# Substitutions in a minibinder against mitochondrial inner membrane protease subunit 2

The target is mitochondrial inner membrane protease subunit 2 from Sordariomycetes.

Target sequence: MAVRSVWNRVRINQRWRAFGDFSFYMFYFATWIPVVVMLKSYVGEVVSINGPSMYPYLNSDKDSSLRRDLVWSYKFRPQEGLARGMIITFWSPLDPEKVVVKRIIGLEGDIIRTREPYPARTVQVPVGHIWVEGDGAARDTLDSETYGPISTGLVIGKATHILWPLHKAGRIKWWEYAGKFRNPEGRMQ

Starting binder sequence: MERLLRELEKERKKRRVLEIQLRMPRETERELRKPVGSPRARERRRERIMRIQYRAYREQKAVQQ

In silico complex, binder last:
């Protein structure tokens, strides 16, 4: 007879403990939300790469929407330490609500030999600006050949790592890209 | 005559595009030099810079047709 009374008390306590444990985990999880927001704002974020502009380096299977590459965009001090060959995320001059990914081809002061549709054959990159291009075919990319140099103020972050797919995962080795530049004026190829 | 007029119009368009491309960096650099002390102020500066470049691109597009 006492066994039923004890059993009921244990069941009630288990439900309250489970409810309290669940509430504690929900509260504990919620205290991390401000930390995640700060991390996203200052340190970095995961970015999904859409479209063929960085093909074949990124989105090597560009015909499949289910195989979009994911990269880590490092957002700490994004205007500092920019180098030729780096892949960056920035706000598109073509669409104020769109973030795009392109490779830095020229830094401020560089003289770049342009291609169509840019109206001049050469351009010197203005102070505070960078020249960006996609890795893909010219007709597949809308980059500085179309809208000119972009302000470094638009730079959101640097693409540092490929996170997905796993066979491509690893650090983006932008320093090895130097052999693929169109040479700046006055430099041997 | 018609060919000459087309060539003059092409050159006028190129000149207008280059003028826009030379003016835009001065405006964006001025905004970039403003000191910012907070993430919210930095975001607002970036939005202003984006509007400057977007407006310049729209002007360029309108000239090119």
């Amino acid at each position: 007879m006492a066994v039923r009374s004890v059993w009921n008390r244990v069941r009630i306590n288990q439900r309250w403990r489970a409810f309290g444990d669940f509430s504690f985990y929900m509260f504990y999880f919620a205290t991390w939300i401000p930390v995640v927001v700060m991390l996203k704002s200052y340190v970095g974020e995961v970015v999904s790469i859409n479209g063929p502009s960085m093909y074949p380096y990124l989105n090597s299977d560009k015909d499949s929407s289910l195989r979009r590459d994911l990269v880590w965009s490092y957002k700490f001090r994004p205007q500092e330490g920019l180098a030729r060959g780096m892949i960056i995320t920035f706000w598109s001059p073509l669409d104020p609500e769109k973030v795009v990914v392109k490779r830095i081809i020229g830094l401020e002061g560089d003289i770049i030999r342009t291609r169509e549709p840019y109206p001049a054959r050469t351009v010197q990159v203005p102070v505070g600006h960078i020249w960006v291009e996609g890795d893909g075919a010219a007709r597949d990319t809308l980059d500085s050949e179309t809208y000119g140099p972009i302000s470094t103020g638009l730079v959101i972050g640097k693409a540092t790592h490929i996170l997905w797919p796993l066979h491509k995962a690893g650090r983006i080795k932008w320093w090895e890209y130097a052999g693929k530049f169109r040479n700046p004026e006055g430099r041997m190829q | 005559m018609e060919r000459l007029l087309r060539e003059l119009e092409k050159e006028r368009k190129k000149r207008r595009v280059l003028e826009i491309q030379l003016r835009m960096p001065r405006e964006t650099e001025r905004e970039l030099r403003k000191p910012v002390g907070s993430p919210r102020a930095r975001e607002r500066r970036r939005e202003r810079i984006m509007r400057i470049q977007y407006r310049a691109y729209r002007e360029q597009k309108a000239v090119q047709q």

All structures and outcomes described here come from computation rather than measurement.

Trial 1. Q53H, in the binder's second helix, is predicted to bind better than the starting design. The glutamine hydrogen-bonds to the backbone of target P149 and S151 and rests against I150. The histidine gives up the P149 bond, keeps the others and also reaches target P93 and L154, while binder R46 gains contact with target I156. A ring that can both pack and hydrogen-bond plausibly suits this mixture of nonpolar side chains and exposed backbone. This variant becomes the parent for the next trial.

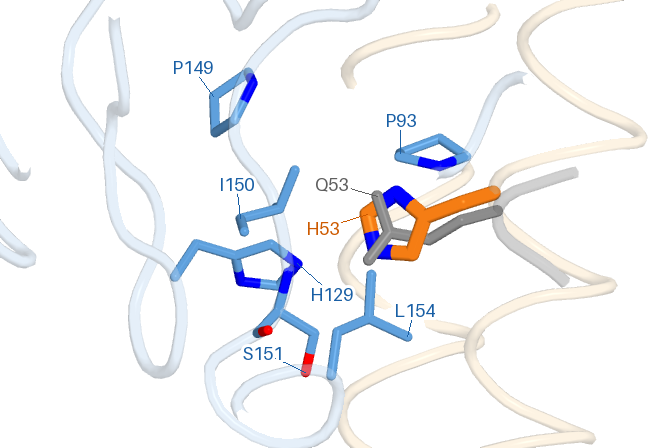
Q53H, with the old side chain in gray, the new one in orange and target residues, including P93, I150, S151 and L154, in blue. Each close-up shows one of several predicted models, with close polar atoms joined by dashes; the text follows the consensus of the predictions, so the two can differ.

Trial 2. T28N in the first helix and Y54K in the second give a large predicted loss. In the parent, T28 hydrogen-bonds to target H129 and touches S151, while Y54 lies against target L94 and P96. The variant cannot be placed reliably, so its contacts are unknown. Lysine may be a poor substitute for an aromatic ring on that nonpolar patch, but the effects are not separated.

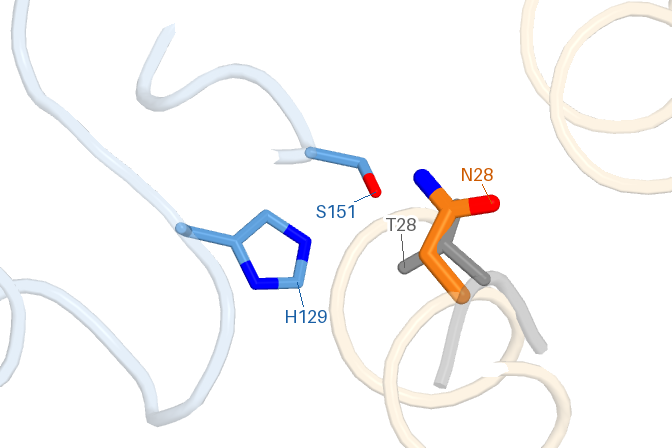
T28N beside target H129 and S151.

Trial 3. Q21I with Y57I, one in each helix, is strongly disfavored by the calculation. Binder Q21 only grazes target Y118 and the Y147 to P149 stretch, whereas binder Y57 sits against target L94, T146 and Y147. No dependable binding mode emerges. Isoleucine offers neither the amide of one residue nor the broad ring of the other, and either loss could matter.

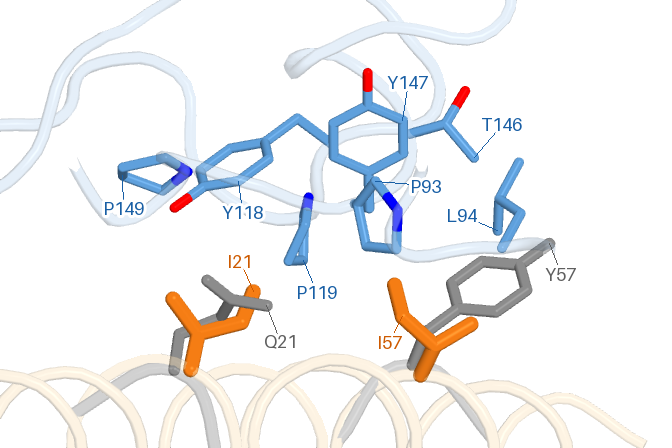
Y57I and Q21I among target residues including L94, Y118, T146 and Y147.

Trial 4. With R42F and I49V, both in the second helix, predicted affinity is much lower. Binder R42 has only a glancing contact with target S41, while binder I49 meets a target helix at G153 and L154. The variant's position is uncertain. The shorter valine may leave a gap against that helix, although this pair alone cannot distinguish that from the effect of replacing the arginine.

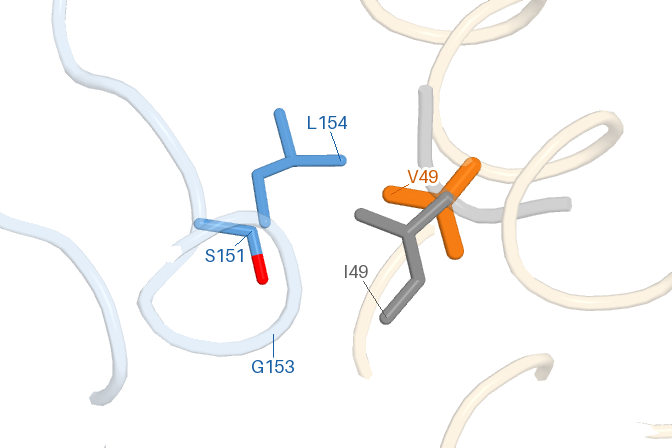
I49V beside target S151, G153 and L154.

Trial 5. M50I and H53L, a turn apart in the second helix, are expected to hurt considerably. In the parent, M50 contacts target W91, P96 and L154, and H53 combines packing with a bond to the backbone of target S151. Leucine cannot make that bond, and the branched isoleucine may fit less readily than a flexible methionine. Both explanations remain inferences, since the variant yields no reliable complex.

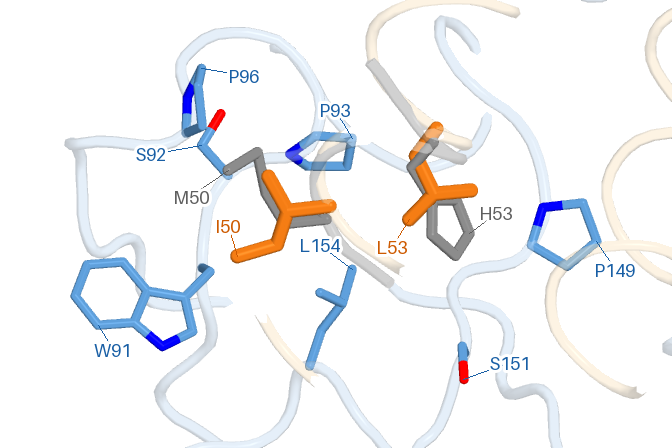
H53L and M50I with target residues including W91, P93, P96, S151 and L154.

Trial 6. The variant carrying P25M and Y54A is predicted to bind far worse. Binder P25, in the first helix, nestles against target P126 and H129, where a long methionine might not fit. Alanine at 54 removes the ring that covers target L94 and P96. The model settles on no clear arrangement, and neither substitution can be singled out.

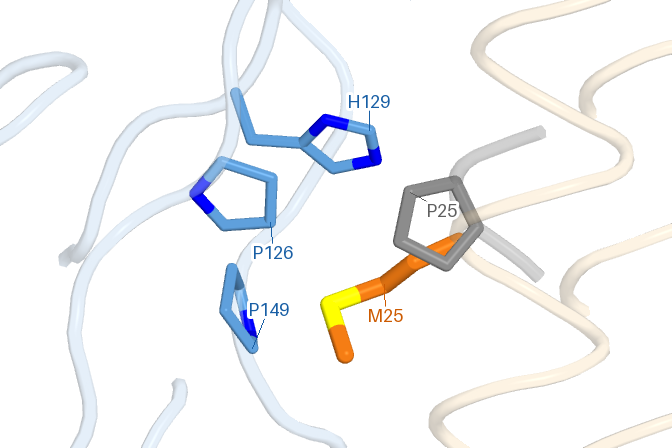
P25M near target P126, H129 and P149.

Trial 7. T28F together with Y57W brings a large predicted loss. Phenylalanine lacks the hydroxyl with which binder T28 can bond to target H129, and tryptophan needs more room than the tyrosine lying against target L94, T146 and Y147. Crowding at either site is conceivable, but there is no trustworthy structure of the variant to confirm it.

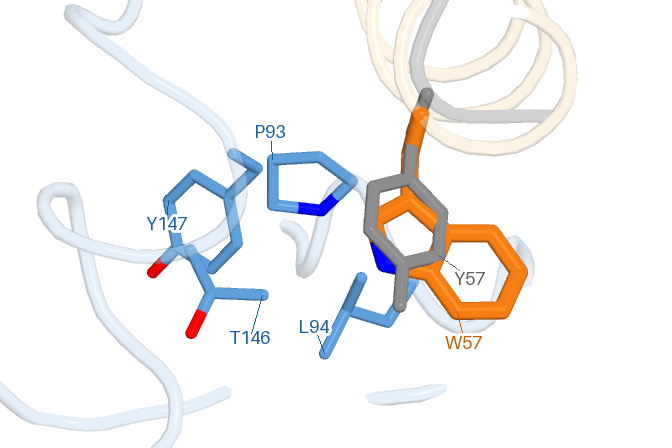
Y57W, laid onto the parent's pose, with target P93, L94, T146 and Y147.

Trial 8. The calculation strongly disfavors L18M combined with R45W. Binder L18, in the first helix, only brushes target A120, and binder R45, in the second, is similarly marginal to target Q79. The variant nevertheless has no well-defined placement. These sparse contacts do not explain the result.

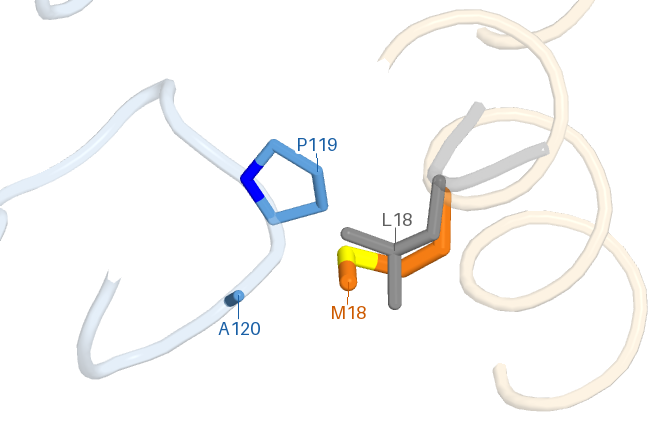
L18M near target P119 and A120.

Trial 9. T28N, now paired with R46K in the second helix, lowers predicted affinity. Binder N28 still touches target H129, but its hydrogen bond goes to target S151. Binder K46 retains contact with target W91 while losing the arginine's packing against L154 and I156 and its bond to the G153 backbone. Elsewhere, binder Q21 gains a bond to target Y118, and binder P39 leaves target Y42. Lysine's shorter reach may contribute to the loss. Because T28N is compatible with a defined complex here, suspicion in trial 2 leans toward Y54K, without proof.

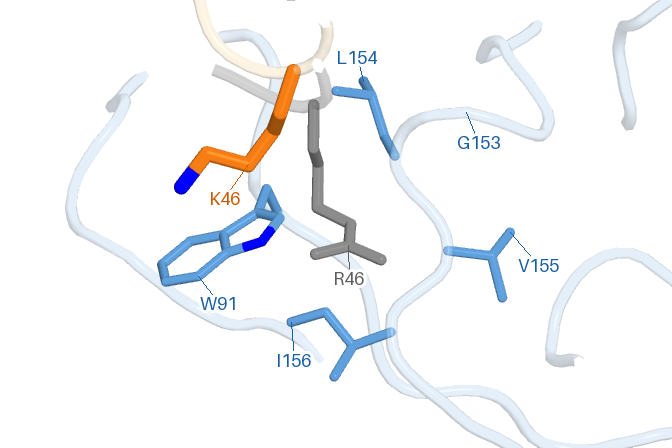
R46K with target residues including W91, G153, L154 and I156.

Trial 10. T28H and P39N are expected to hurt greatly. The parent's T28 bonds to target H129, and its P39, in the second helix, leans on target S41 and Y42. No credible pose is found for the variant. Histidine may be too bulky to reproduce the threonine's bond, or removing the rigid proline may alter the helix.

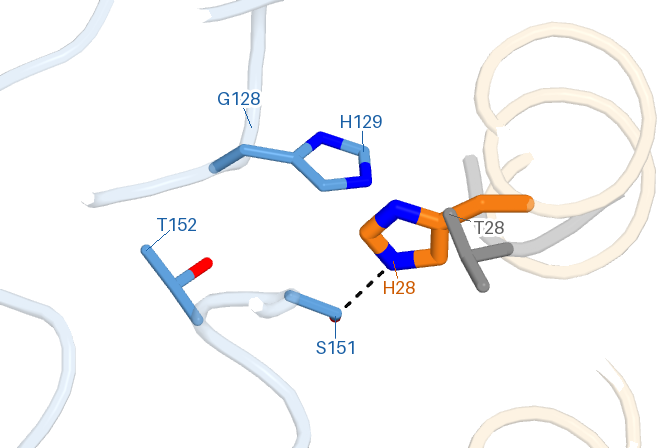
T28H beside target G128, H129, S151 and T152.

Trial 11. Q21A alone makes predicted affinity much lower. The parent's glutamine merely skirts target Y118, Y147, G148 and P149, yet trimming it leaves the binder without a reliable placement. Those light contacts hardly account for so large an effect. The bond to target Y118 seen in trial 9 suggests that a long polar side chain is useful here.

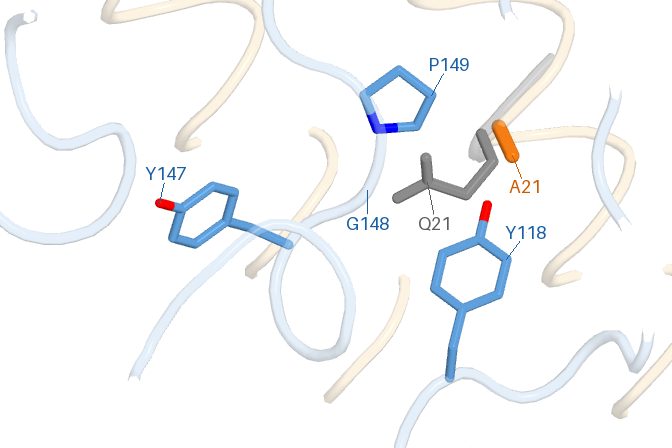
Q21A with target Y118, Y147, G148 and P149.

Trial 12. I49V on its own is predicted to bind far worse. Valine is only a methylene smaller than the isoleucine that meets target G153 and L154, but the complex is no longer modelled with confidence. Since glycine has no side chain, the binder may have to supply the reach at this spot. I49V is thus sufficient for a loss like that of trial 4, and the effect of R42F remains unknown.

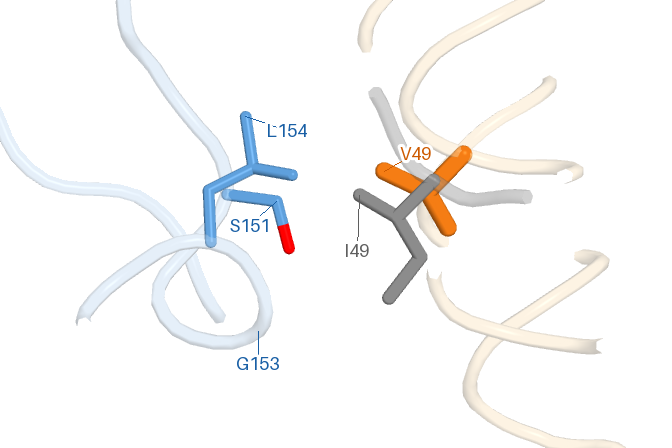
I49V facing target S151, G153 and L154.

Trial 13. T28V with Y54E is heavily disfavored by the calculation. Valine resembles threonine in shape but has no hydroxyl to offer target H129, and glutamate would bring a charge to the nonpolar target L94 and P96. The variant's binding mode is unresolved. Lysine, alanine and glutamate at binder position 54 all accompany large predicted losses, consistent with a need for the ring, although each comes with a second substitution.

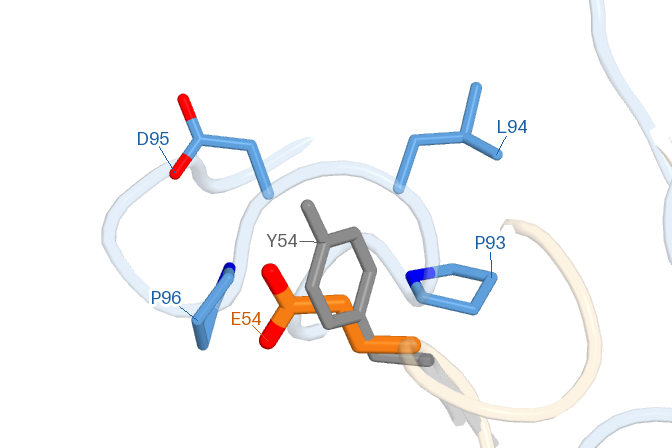
Y54E beside target P93, L94, D95 and P96.

Trial 14. L32M in the first helix and E47R in the second produce a predicted gain. Binder L32 scarcely reaches the target, whereas M32 settles against target G153. Binder E47 has no steady partner, whereas R47 forms a salt bridge with target E97. Binder Q21 and H53 also gain bonds to target Y118 and the P149 backbone, respectively, and binder E29 replaces P25 against target H129. Binder P39 and R46 lose their packing against target Y42 and L154. Longer reach and complementary charge are both plausible causes, and both substitutions join Q53H in the new parent.

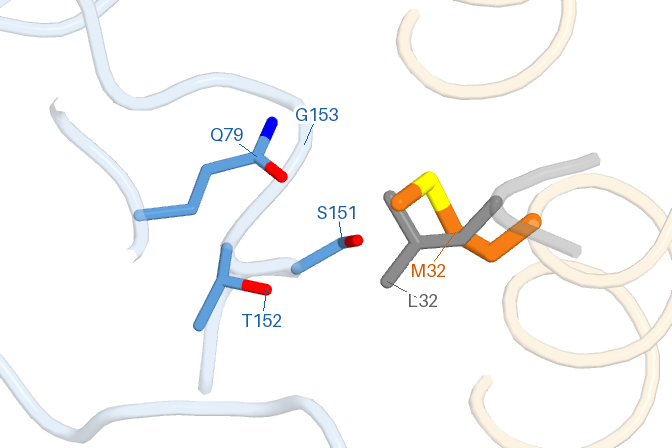
L32M with target Q79, S151, T152 and G153.

Trial 15. E29N and M50Q, one in each helix, are favored by the calculation. Binder E29 rests against target V127 and H129, while N29 instead hydrogen-bonds to the V127 backbone. Binder Q50 preserves the methionine's contacts with target W91, P96 and L154 and adds a bond to the S92 backbone. Binder R46 regains target L154, while H53 loses its bond to target P149 and its packing against S151. Neutral amides appear to suit the exposed backbone of these target loops, though their separate contributions are unknown. Both are carried into the parent.

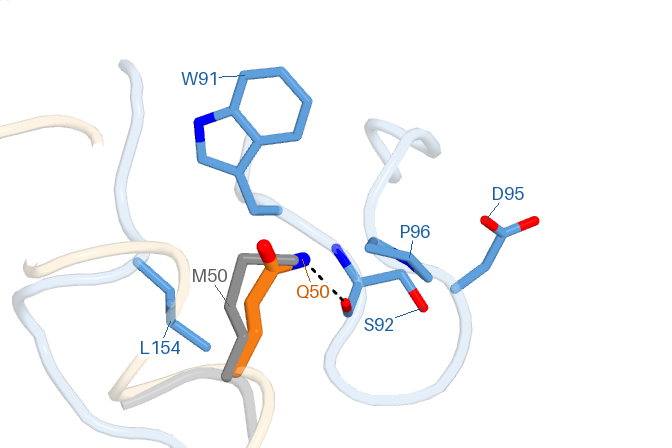
M50Q among target residues including W91, S92, P96 and L154.

Trial 16. R46K with R47F leaves predicted affinity about the same. Binder K46 keeps contact with target W91 but loses L154 and the arginine's bond to the P96 backbone. Binder F47 exchanges the salt bridge with target E97 for packing against P96. The new nonpolar contact may offset those losses, and the salt bridge seems dispensable in this combination. The parent is retained.

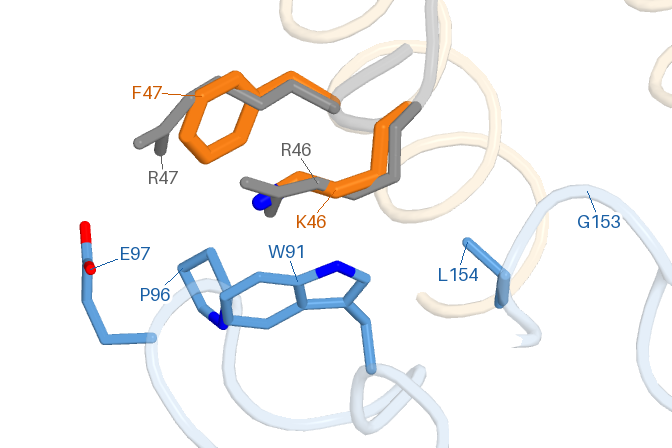
R46K and R47F with target residues including W91, P96, E97 and L154.

The best design is that of trial 15, carrying E29N, L32M, E47R, M50Q and Q53H. It is predicted to bind far better than the starting design, and its interface is modelled with confidence.

Final binder sequence: MERLLRELEKERKKRRVLEIQLRMPRETNREMRKPVGSPRARERRRRRIQRIHYRAYREQKAVQQ

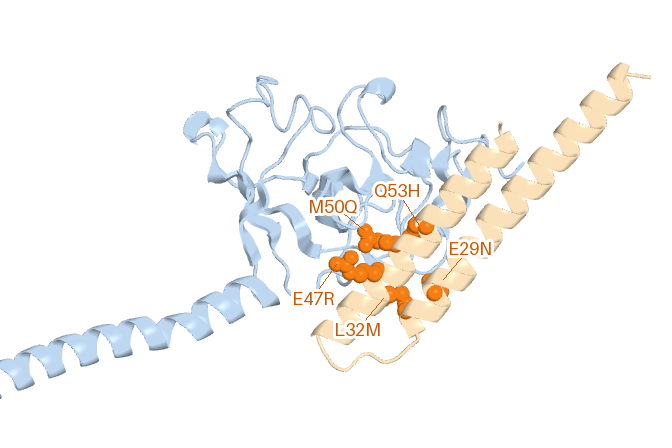
The final complex, with the target in pale blue, the binder in pale orange and the side chains that differ from the start as orange spheres.

The predictions favor a binder that covers the target's nonpolar patches while hydrogen-bonding to neighboring loop backbone. In the second helix, single substitutions support histidine at 53, against target P93, I150 and the S151 backbone, and isoleucine at 49, against target L154. Paired substitutions suggest keeping tyrosines at 54 and 57 over target L94, and glutamine at 50 between target W91 and P96. Arginines at 46 and 47 engage target W91 and E97, although lysine and phenylalanine together are predicted to serve about as well.

In the first helix, the predictions favor glutamine at 21, beside target Y118. Less directly, they support threonine at 28 for target H129, asparagine at 29 for the target V127 backbone, proline at 25 against target P126 and methionine at 32 against target G153. They argue most clearly against shortening binder residues 21 and 49, and more tentatively against replacing either tyrosine or adding bulk at 28. A light contact in the model is no assurance that a residue can be changed freely.